Q: The target is a cytochrome b5 heme-binding domain-containing protein from Rhizoctonia solani.

Target sequence: MGNYNHRRTILTHSPRQVLSAYDGRDPSKPVYVAIKGLWLRLFANEMNLKQLSGTVFDVTAKRDVYGPGGSYSVFAGKDGSKGLGLSSLKPEDAVPDWSTLEEKERAVLSDWYAFFSKRYDVVGKVSDLPANVAPPTDKS

Starting nanobody, numbered sequentially along its chain: EVQLVESGGGLVQAGGSLRLSCAASGSISRVAELGWYRQAPGKQRVVVASIIGEFATDYSNSVKGRFTISRDNAKNTVYLQMNSLKPEDTAVYYCWLERFSGAEYWGQGTQVTVSS

This is the structural model for those sequences.
Amino acid sequence: MGNYNHRRTILTHSPRQVLSAYDGRDPSKPVYVAIKGLWLRLFANEMNLKQLSGTVFDVTAKRDVYGPGGSYSVFAGKDGSKGLGLSSLKPEDAVPDWSTLEEKERAVLSDWYAFFSKRYDVVGKVSDLPANVAPPTDKS
Amino acid sequence: EVQLVESGGGLVQAGGSLRLSCAASGSISRVAELGWYRQAPGKQRVVVASIIGEFATDYSNSVKGRFTISRDNAKNTVYLQMNSLKPEDTAVYYCWLERFSGAEYWGQGTQVTVSS
């Protein structure tokens, strides 16, 4: 049985915390960027909008661009959709909530989503990361 | 449709420098990626340097630290500053861009020859 047979499981790692492990700082891990959750304004359910997660793309082939020191490193290991729409590299703009973007800015975000979709493999949704990736580092 | 015209190629001694320019007939302010490829005699065309979106630059390992890509959106022009040139940099250099639609455009190429 060992000491692992009943690990304390009250500690959980959010999908955002799991995603942050893939920001390029660990060269043995892939680099992920998440973009654009489902925008469902027409369904009028704000909780669903806040819970919707973006599509996770594997950008490891462009580690020089998205990893530490790269021009787009602010987007690695997170969903920075608002920043993509704003064409902003400010850390405070690299957040998932793109609901305040104007129509032209949303078009820019959609362009980036289409570009990533053509170029990079989809890992899954941010909400699915615990099922698709290695568990976080054990701290016991 | 966008036309791309390269200039600035020529013959240079090893260790020298050249600056390539690529003039676009239309706006380059909203393209997914643009940059430079090169094709050495008997070889396939390979990427040298590119700009992804507005801010990110990407370089092949063989040119990192020696070449610098830049752009001037007001002039619809892309540049490649090539320093510390080596004979293996000898190639035809092509300007290239890709729109977010996936449409690709290529220039006619400009010859760069580096003699030792």
């Amino acid at each position: 049985m060992g000491n692992y047979n009943h690990r304390r499981t009250i500690l959980t790692h959010s999908p955002r915390q799991v995603l942050s492990a893939y920001d390029g700082r660990d060269p043995s891990k892939p680099v992920y960027v998440a973009i654009k959750g489902l925008w469902l304004r027409l369904f009028a359910n704000e909780m669903n909008l806040k819970q919707l997660s973006g599509t996770v793309f594997d950008v490891t082939a462009k580690r020089d661009v998205y990893g530490p020191g790269g021009s787009y490193s602010v987007f690695a290991g997170k969903d920075g959709s608002k920043g993509l729409g704003l064409s902003s590299l400010k850390p405070e703009d690299a957040v998932p909530d793109w609901s305040t973007l104007e129509e032209k800015e949303r078009a820019v975000l959609s362009d980036w989503y289409a570009f990533f979709s053509k170029r990079y493999d989809v890992v899954g949704k941010v909400s699915d990361l615990p099922a698709n990736v290695a568990p976080p580092t054990d701290k016991s | 449709e966008v036309q791309l015209v390269e200039s600035g190629g020529g013959l240079v001694q090893a260790g020298g420098s050249l600056r390539l320019s690529c003039a676009a007939s239309g706006s380059i302010s909203r393209v997914a990626e643009l940059g430079w490829y090169r094709q050495a005699p008997g070889k396939q065309r390979v990427v040298v340097a590119s700009i992804i979106g507005e801010f990110a630059t990407d370089y092949s390992n063989s040119v990192k630290g020696r070449f610098t890509i830049s752009r001037d959106n007001a002039k619809n022009t892309v540049y490649l500053q090539m320093n510390s040139l080596k004979p293996e940099d000898t190639a035809v250099y092509y300007c290239w861009l890709e729109r977010f639609s996936g449409a690709e455009y290529w220039g006619q190429g400009t010859q760069v020859t580096v003699s030792s």

All structures and binding effects here are predicted by computation, not measured in a laboratory.

In round 1, how does the binder fare with A32I+F55W?

A: It scores far below the start, which remains the running best. In the binder, A32 of CDR1 rests against target F115, while F55 of CDR2 lies against target Y72 and L89 and hydrogen-bonds to Y72 through the backbone. Both replacements are larger and may crowd these sites, but the variant has no reliable pose to confirm that.

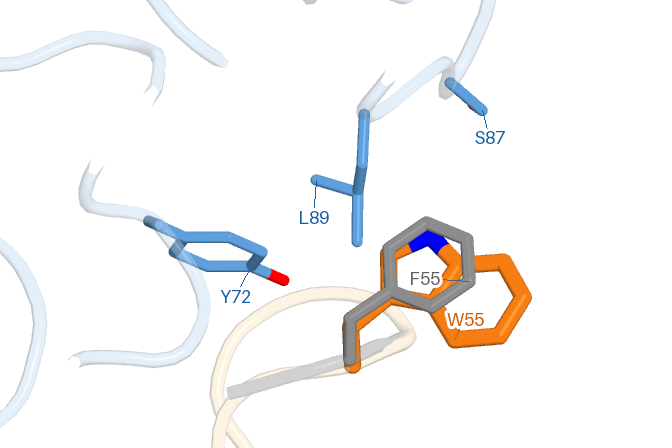
F55W beside target Y72, S87 and L89, with the old side chain gray, the new one orange and target residues blue. The close-ups each come from a single predicted structure, whose polar contacts are dashed; some don't hold up in repeat predictions, and the text doesn't count them.

Q: Round 2 makes I52L+D58M, both in CDR2. What happens?

A: The calculation disfavors it. Binder L52 keeps I52's contacts with target Y72 and W112 but trades K62 for F115, which binder E98 now also touches. M58 still meets target V65 and removes D58's like-charge proximity to target D64, but it cannot form the salt bridge to target K62. The bridge from the binder's framework K64 to target D64 also disappears. The lost charge pairs plausibly outweigh the new packing.

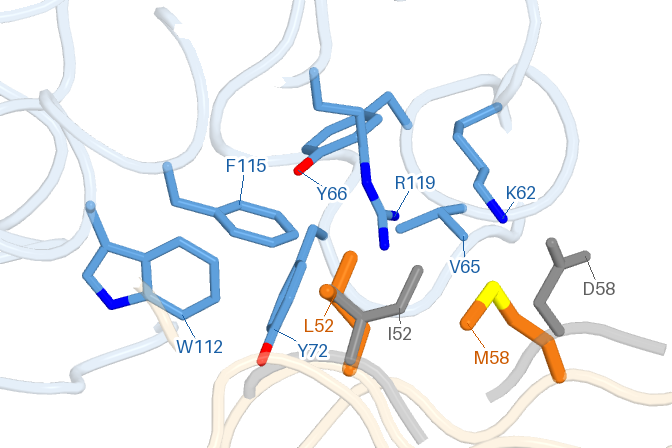
I52L+D58M among target K62, V65, Y72, W112 and F115.

Q: What about F55Y+A56L in round 3?

A: It is strongly disfavored. Binder F55 and A56 both sit against Y72, in a target loop. Tyrosine adds a polar hydroxyl and leucine adds bulk, either of which could disturb that fit, though no dependable pose emerges.

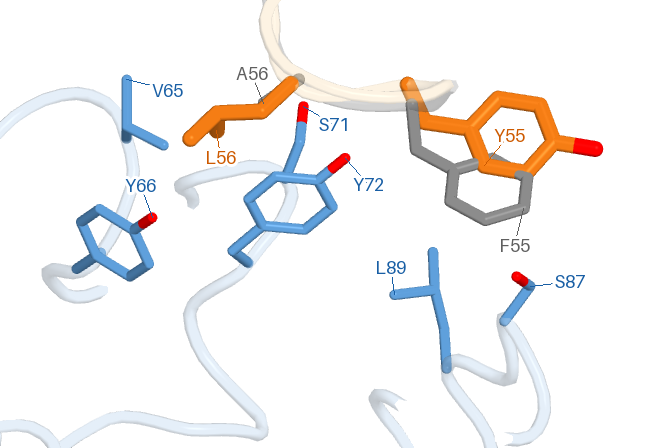
F55Y+A56L overlaid on the earlier pose, near target V65, Y72 and L89.

Q: And F55L+S101N in round 4?

A: This scores far below the running best, with its placement uncertain. Leucine keeps binder position 55 hydrophobic but lacks the ring that meets target Y72 and L89. Asparagine replaces CDR3's S101, which has a backbone hydrogen bond to target K118. Their effects cannot be separated.

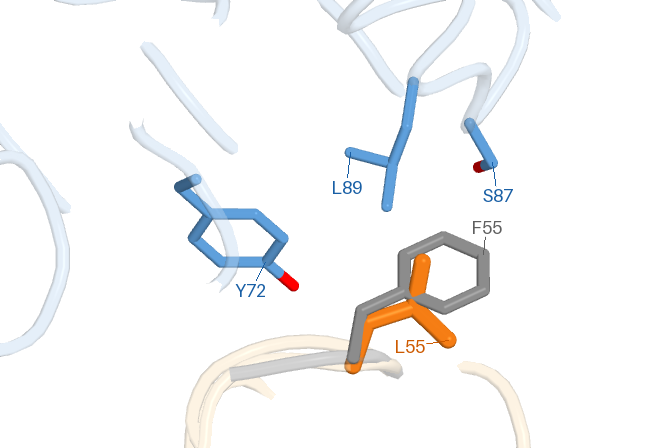
F55L with target Y72, S87 and L89.

Q: Round 5 brings R30F+F100K. How does it compare?

A: The calculation strongly disfavors it and finds no convincing pose. Binder R30, in CDR1, forms a salt bridge with target D111, which phenylalanine cannot do. Binder F100, in CDR3, lies against D111, W112 and F115 on a target helix, and a charged lysine is probably a poor match for those aromatic rings.

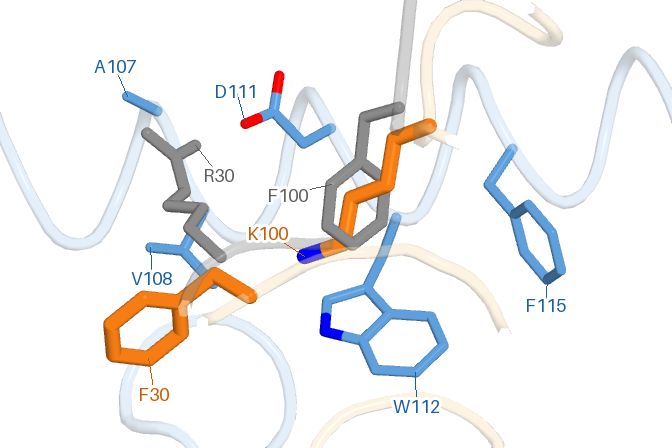
R30F+F100K near target V108, D111, W112 and F115.

Q: Where does R30L+E33R land in round 6?

A: Far below the running best. Leucine gives up the bridge to target D111, and arginine reverses the charge of CDR1's E33, which pairs with target R119. Repulsion is a reasonable guess, but the model cannot place this binder reliably.

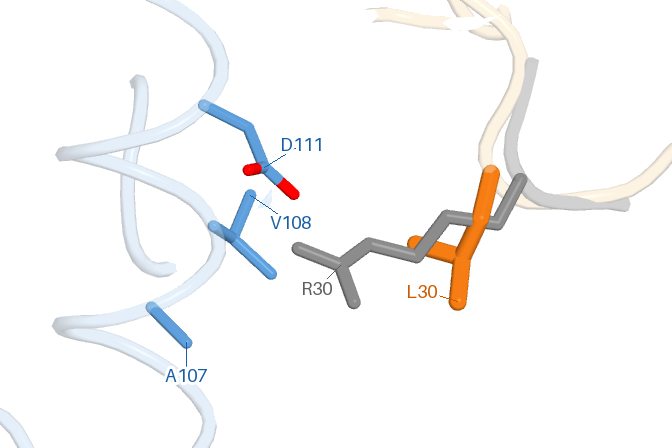
R30L overlaid on the earlier pose, near target A107, V108 and D111.

Q: Round 7 changes CDR3 with E98Q+S101Q. What is the result?

A: It scores far above the start and becomes the running best. Binder Q98 gives up E98's salt bridge with target R119 and lies against F115 instead. At binder position 101, the backbone hydrogen bond to target K118 gives way to a hydrogen bond with D111, which glutamine's longer reach and donor amide may suit.

Elsewhere in this design, binder G102 makes a backbone hydrogen bond to target K118, binder E33 pairs with both target K62 and R119, and binder R30 has no persistent contact. The gain may reflect this wider rearrangement, so neither mutation alone gets the credit.

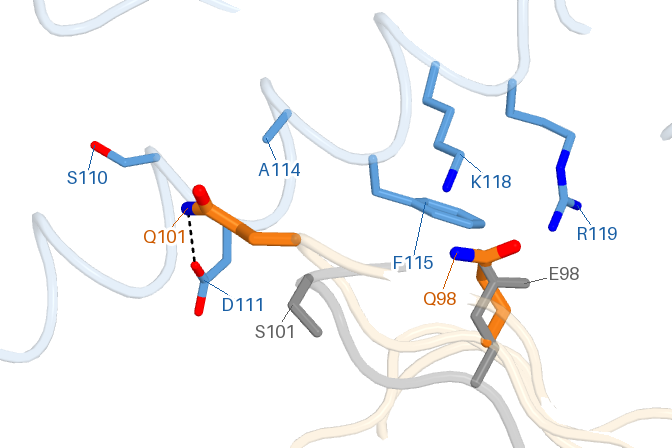
E98Q+S101Q beside target D111, F115, K118 and R119.

Q: With those two glutamines carried forward, what does F55Y+G102S do in round 8?

A: It is heavily disfavored, and no clear pose is found. Binder F55 now contacts target S87 as well as Y72 and L89, perhaps leaving little room for a hydroxyl. Serine could also restrict the backbone at binder G102, where it bonds to target K118.

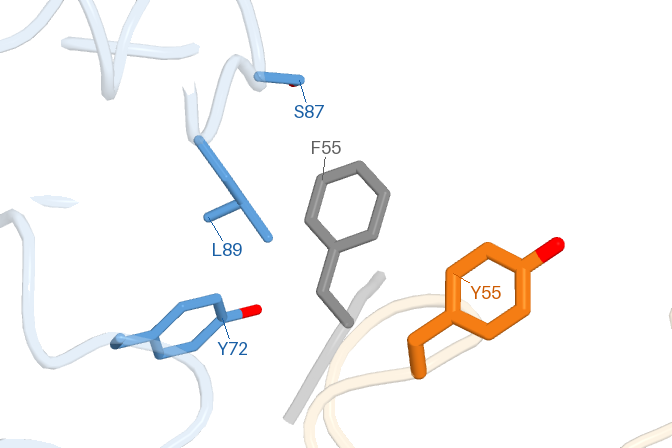
F55Y overlaid on the earlier pose, with target Y72, S87 and L89.

Q: How about E33W+I52W in round 9?

A: The pair scores far below the running best. Binder E33 bridges target K62 and R119, while I52 nestles among target K62, V65, Y72 and W112. The tryptophans remove a charge and probably overfill the space, although the pose is too uncertain to show it.

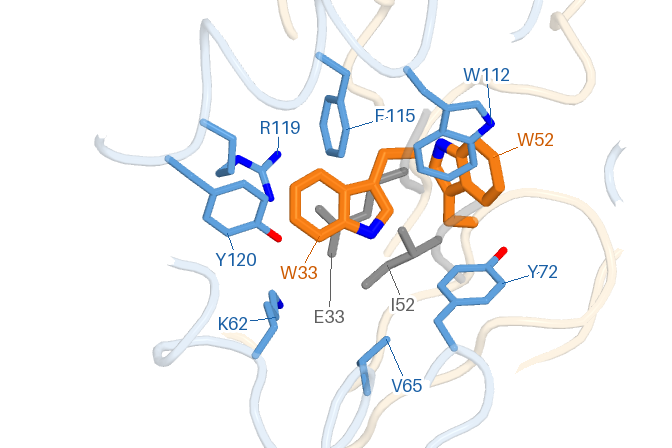
E33W+I52W overlaid on the earlier pose, among target K62, Y72, W112 and R119.

Q: Round 10 tries F55V+A56G. How does that score?

A: About level with the running best, which stays in place. Binder V55 loses the packing with target S87 and L89, keeps its Y72 contacts and adds a backbone hydrogen bond to target S71. G56 loses alanine's packing on Y72 but keeps the backbone bond to it, and binder Q98 leaves target F115. This suggests that backbone pairing does much of the work here, and that the ring at position 55 is dispensable, at least beside glycine.

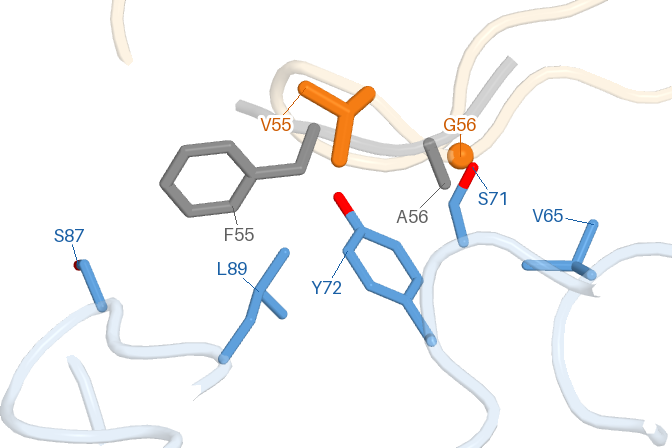
F55V+A56G with target S71, Y72, S87 and L89.

Q: What comes of I52T+D58P in round 11?

A: The calculation disfavors it by a wide margin and leaves the pose unresolved. Threonine offers less hydrophobic surface than binder I52 to target V65, Y72 and W112. Proline removes binder D58's bridge to target K62 and may distort the backbone.

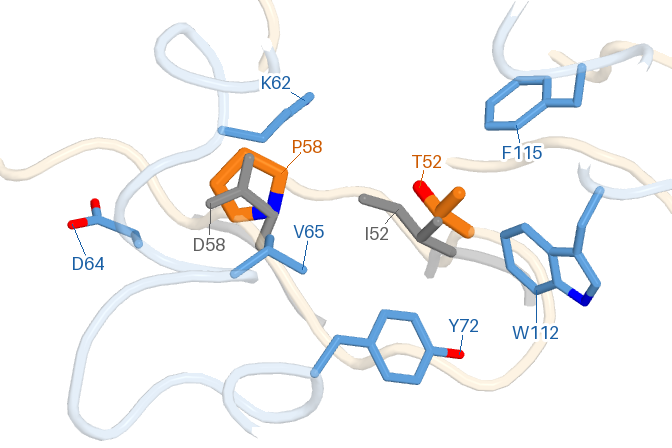
I52T+D58P overlaid on the earlier pose, near target K62, V65, Y72 and W112.

Q: And E33V+Q101E in round 12?

A: This falls far below the running best, without a trustworthy pose. Valine cannot make binder E33's bridges to target K62 and R119. Glutamate turns binder Q101, a hydrogen-bond partner of target D111, into a like charge that would be expected to repel it.

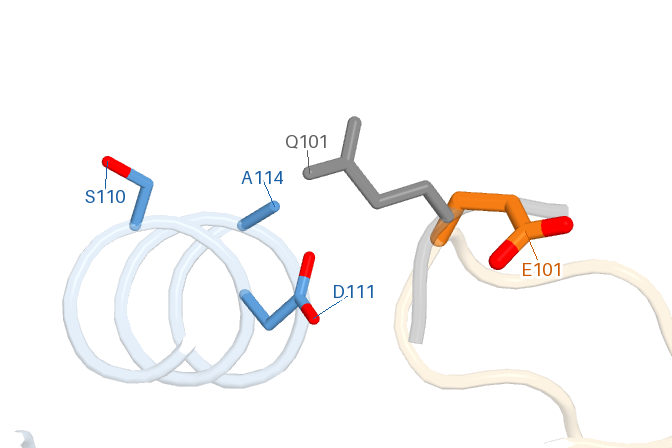
Q101E overlaid on the earlier pose, beside target S110, D111 and A114.

Q: Round 13 pairs S50E+G102W. What does the calculation say?

A: It strongly disfavors them. Binder S50, in CDR2, only grazes target K62. Glutamate could in principle pair with that lysine, but binder E33 and D58 already do, so acids may crowd together. Tryptophan may also upset binder G102's backbone bond to target K118. No settled pose distinguishes these possibilities.

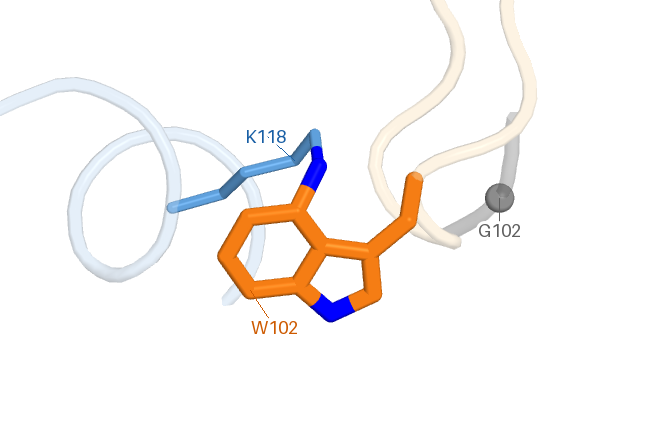
G102W with target K118.

Q: How does R30V+F55W do in round 14?

A: It scores far below the running best and cannot be placed with confidence. Binder R30 has no lasting contact to lose, so suspicion falls on tryptophan's bulk against target Y72, S87 and L89. That fits round 1, though neither round tests F55W alone.

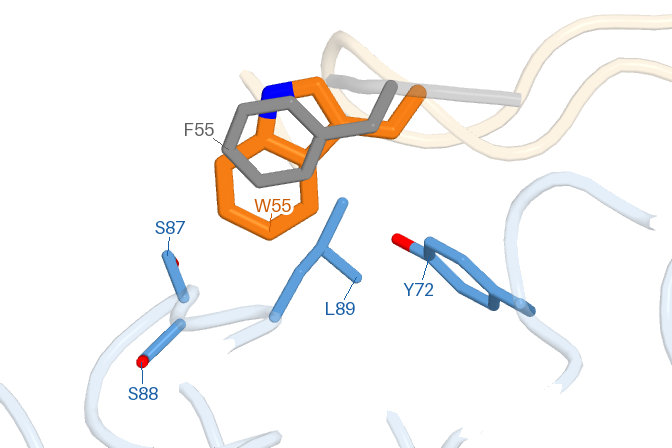
F55W near target Y72, S87, S88 and L89.

Q: What of R30W+F55K in round 15?

A: The calculation is strongly against it. Lysine puts a charge where binder F55 meets the largely nonpolar target Y72 and L89, which may be costly. Without a credible pose, the part played by binder W30 is unknown.

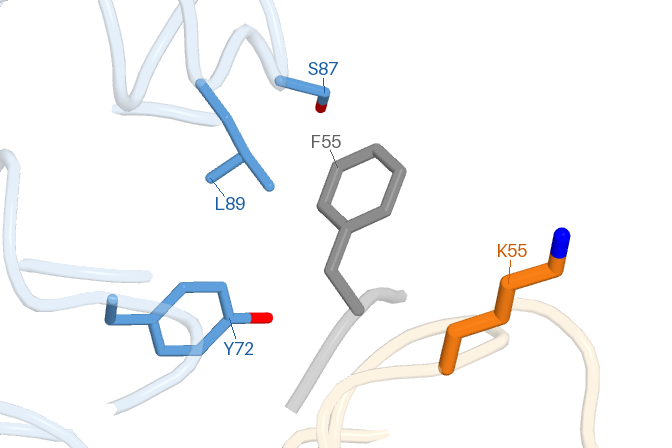
F55K overlaid on the earlier pose, with target Y72, S87 and L89.

Q: Round 16 makes A56D+F100V. Where does it stand?

A: Far below the running best, with no firm pose. Aspartate brings a charge to binder A56's spot against target Y72, and valine may be too short to cover target D111, W112 and F115 as binder F100 does.

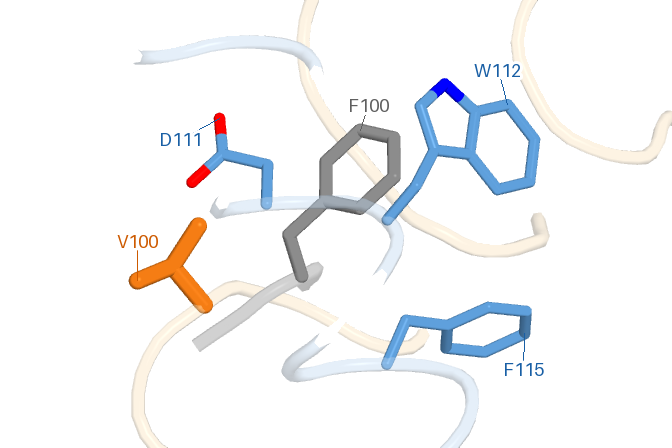
F100V overlaid on the earlier pose, with target D111, W112 and F115.

Q: And F100L+G102S in round 17?

A: This is strongly disfavored, and its pose is uncertain. Leucine lacks binder F100's flat face for target W112 and F115, while serine may strain the binder backbone near target K118. G102S also appears in the disfavored round 8, so the leucine need not be responsible.

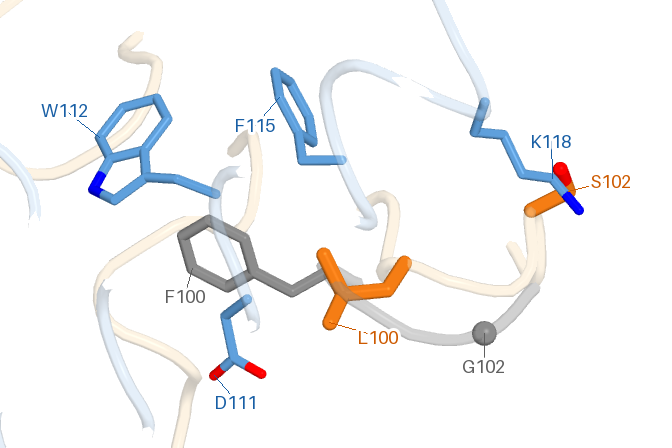
F100L+G102S with target D111, W112, F115 and K118.

Q: What does R30Y+Q98D do in round 18?

A: It is favored by the calculation and becomes the running best. Where binder R30 has no stable contact, Y30 rests against target D111 and hydrogen-bonds to it. Binder D98 trades Q98's packing on target F115 for salt bridges with K118 and R119, and binder R99 gains a backbone hydrogen bond to K118.

Tyrosine offers a hydroxyl that the other replacements at position 30 lack, and aspartate may sit better between the basic residues than the original, longer glutamate. Both are inferences, since the mutations arrive together.

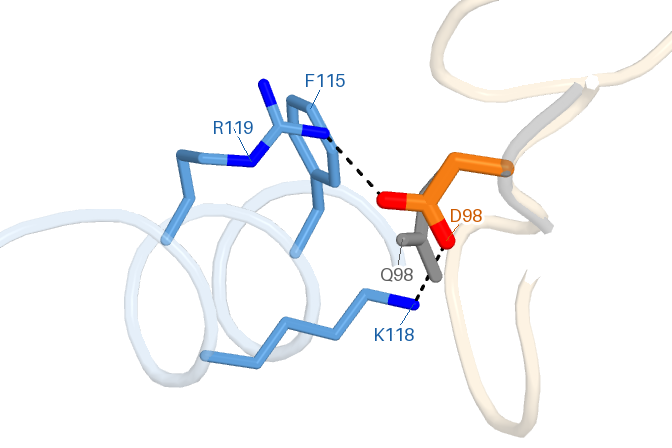
Q98D beside target F115, K118 and R119.

Q: Which design is best overall?

A: The round 18 design, which carries R30Y+E98D+S101Q relative to the start. It scores far above the start and has a confidently predicted interface.

Its sequence: EVQLVESGGGLVQAGGSLRLSCAASGSISYVAELGWYRQAPGKQRVVVASIIGEFATDYSNSVKGRFTISRDNAKNTVYLQMNSLKPEDTAVYYCWLDRFQGAEYWGQGTQVTVSS

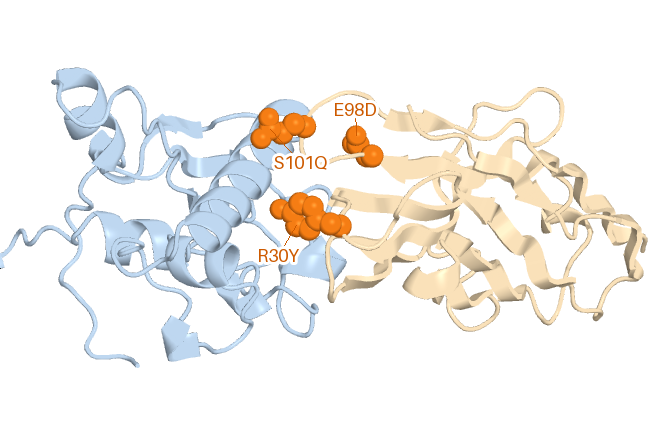
The whole final complex, with the target pale blue, the binder pale orange and side chains that differ from the start as orange spheres.

Q: What does this target want from a binder?

A: The predictions favor a hydrophobic center bordered by matched charges and hydrogen bonds. Binder F100 covers target W112 and F115, with small A32 alongside, and I52 fits among target V65, Y72 and W112. Binder positions 54 to 56 follow the target loop at S71 and Y72, largely through backbone bonds, with phenylalanine and alanine at 55 and 56 scoring about the same as valine and glycine.

Around that center, the favored design has acids at binder positions 33, 58 and 98 facing target K62, K118 and R119, and binder K64 facing target D64. The hydrogen-bond donors Y30 and Q101 meet target D111, while the binder backbone at R99 and G102 engages target K118.

The predictions weigh against extra bulk at binder positions 32, 52, 55, 56 and 102, charges at 55, 56 or 100, a smaller side chain at 100, loss of the acids at 33 or 58, and a new acid at 50 or 101. Every mutation is tested in a pair, so these cautions about single positions remain tentative.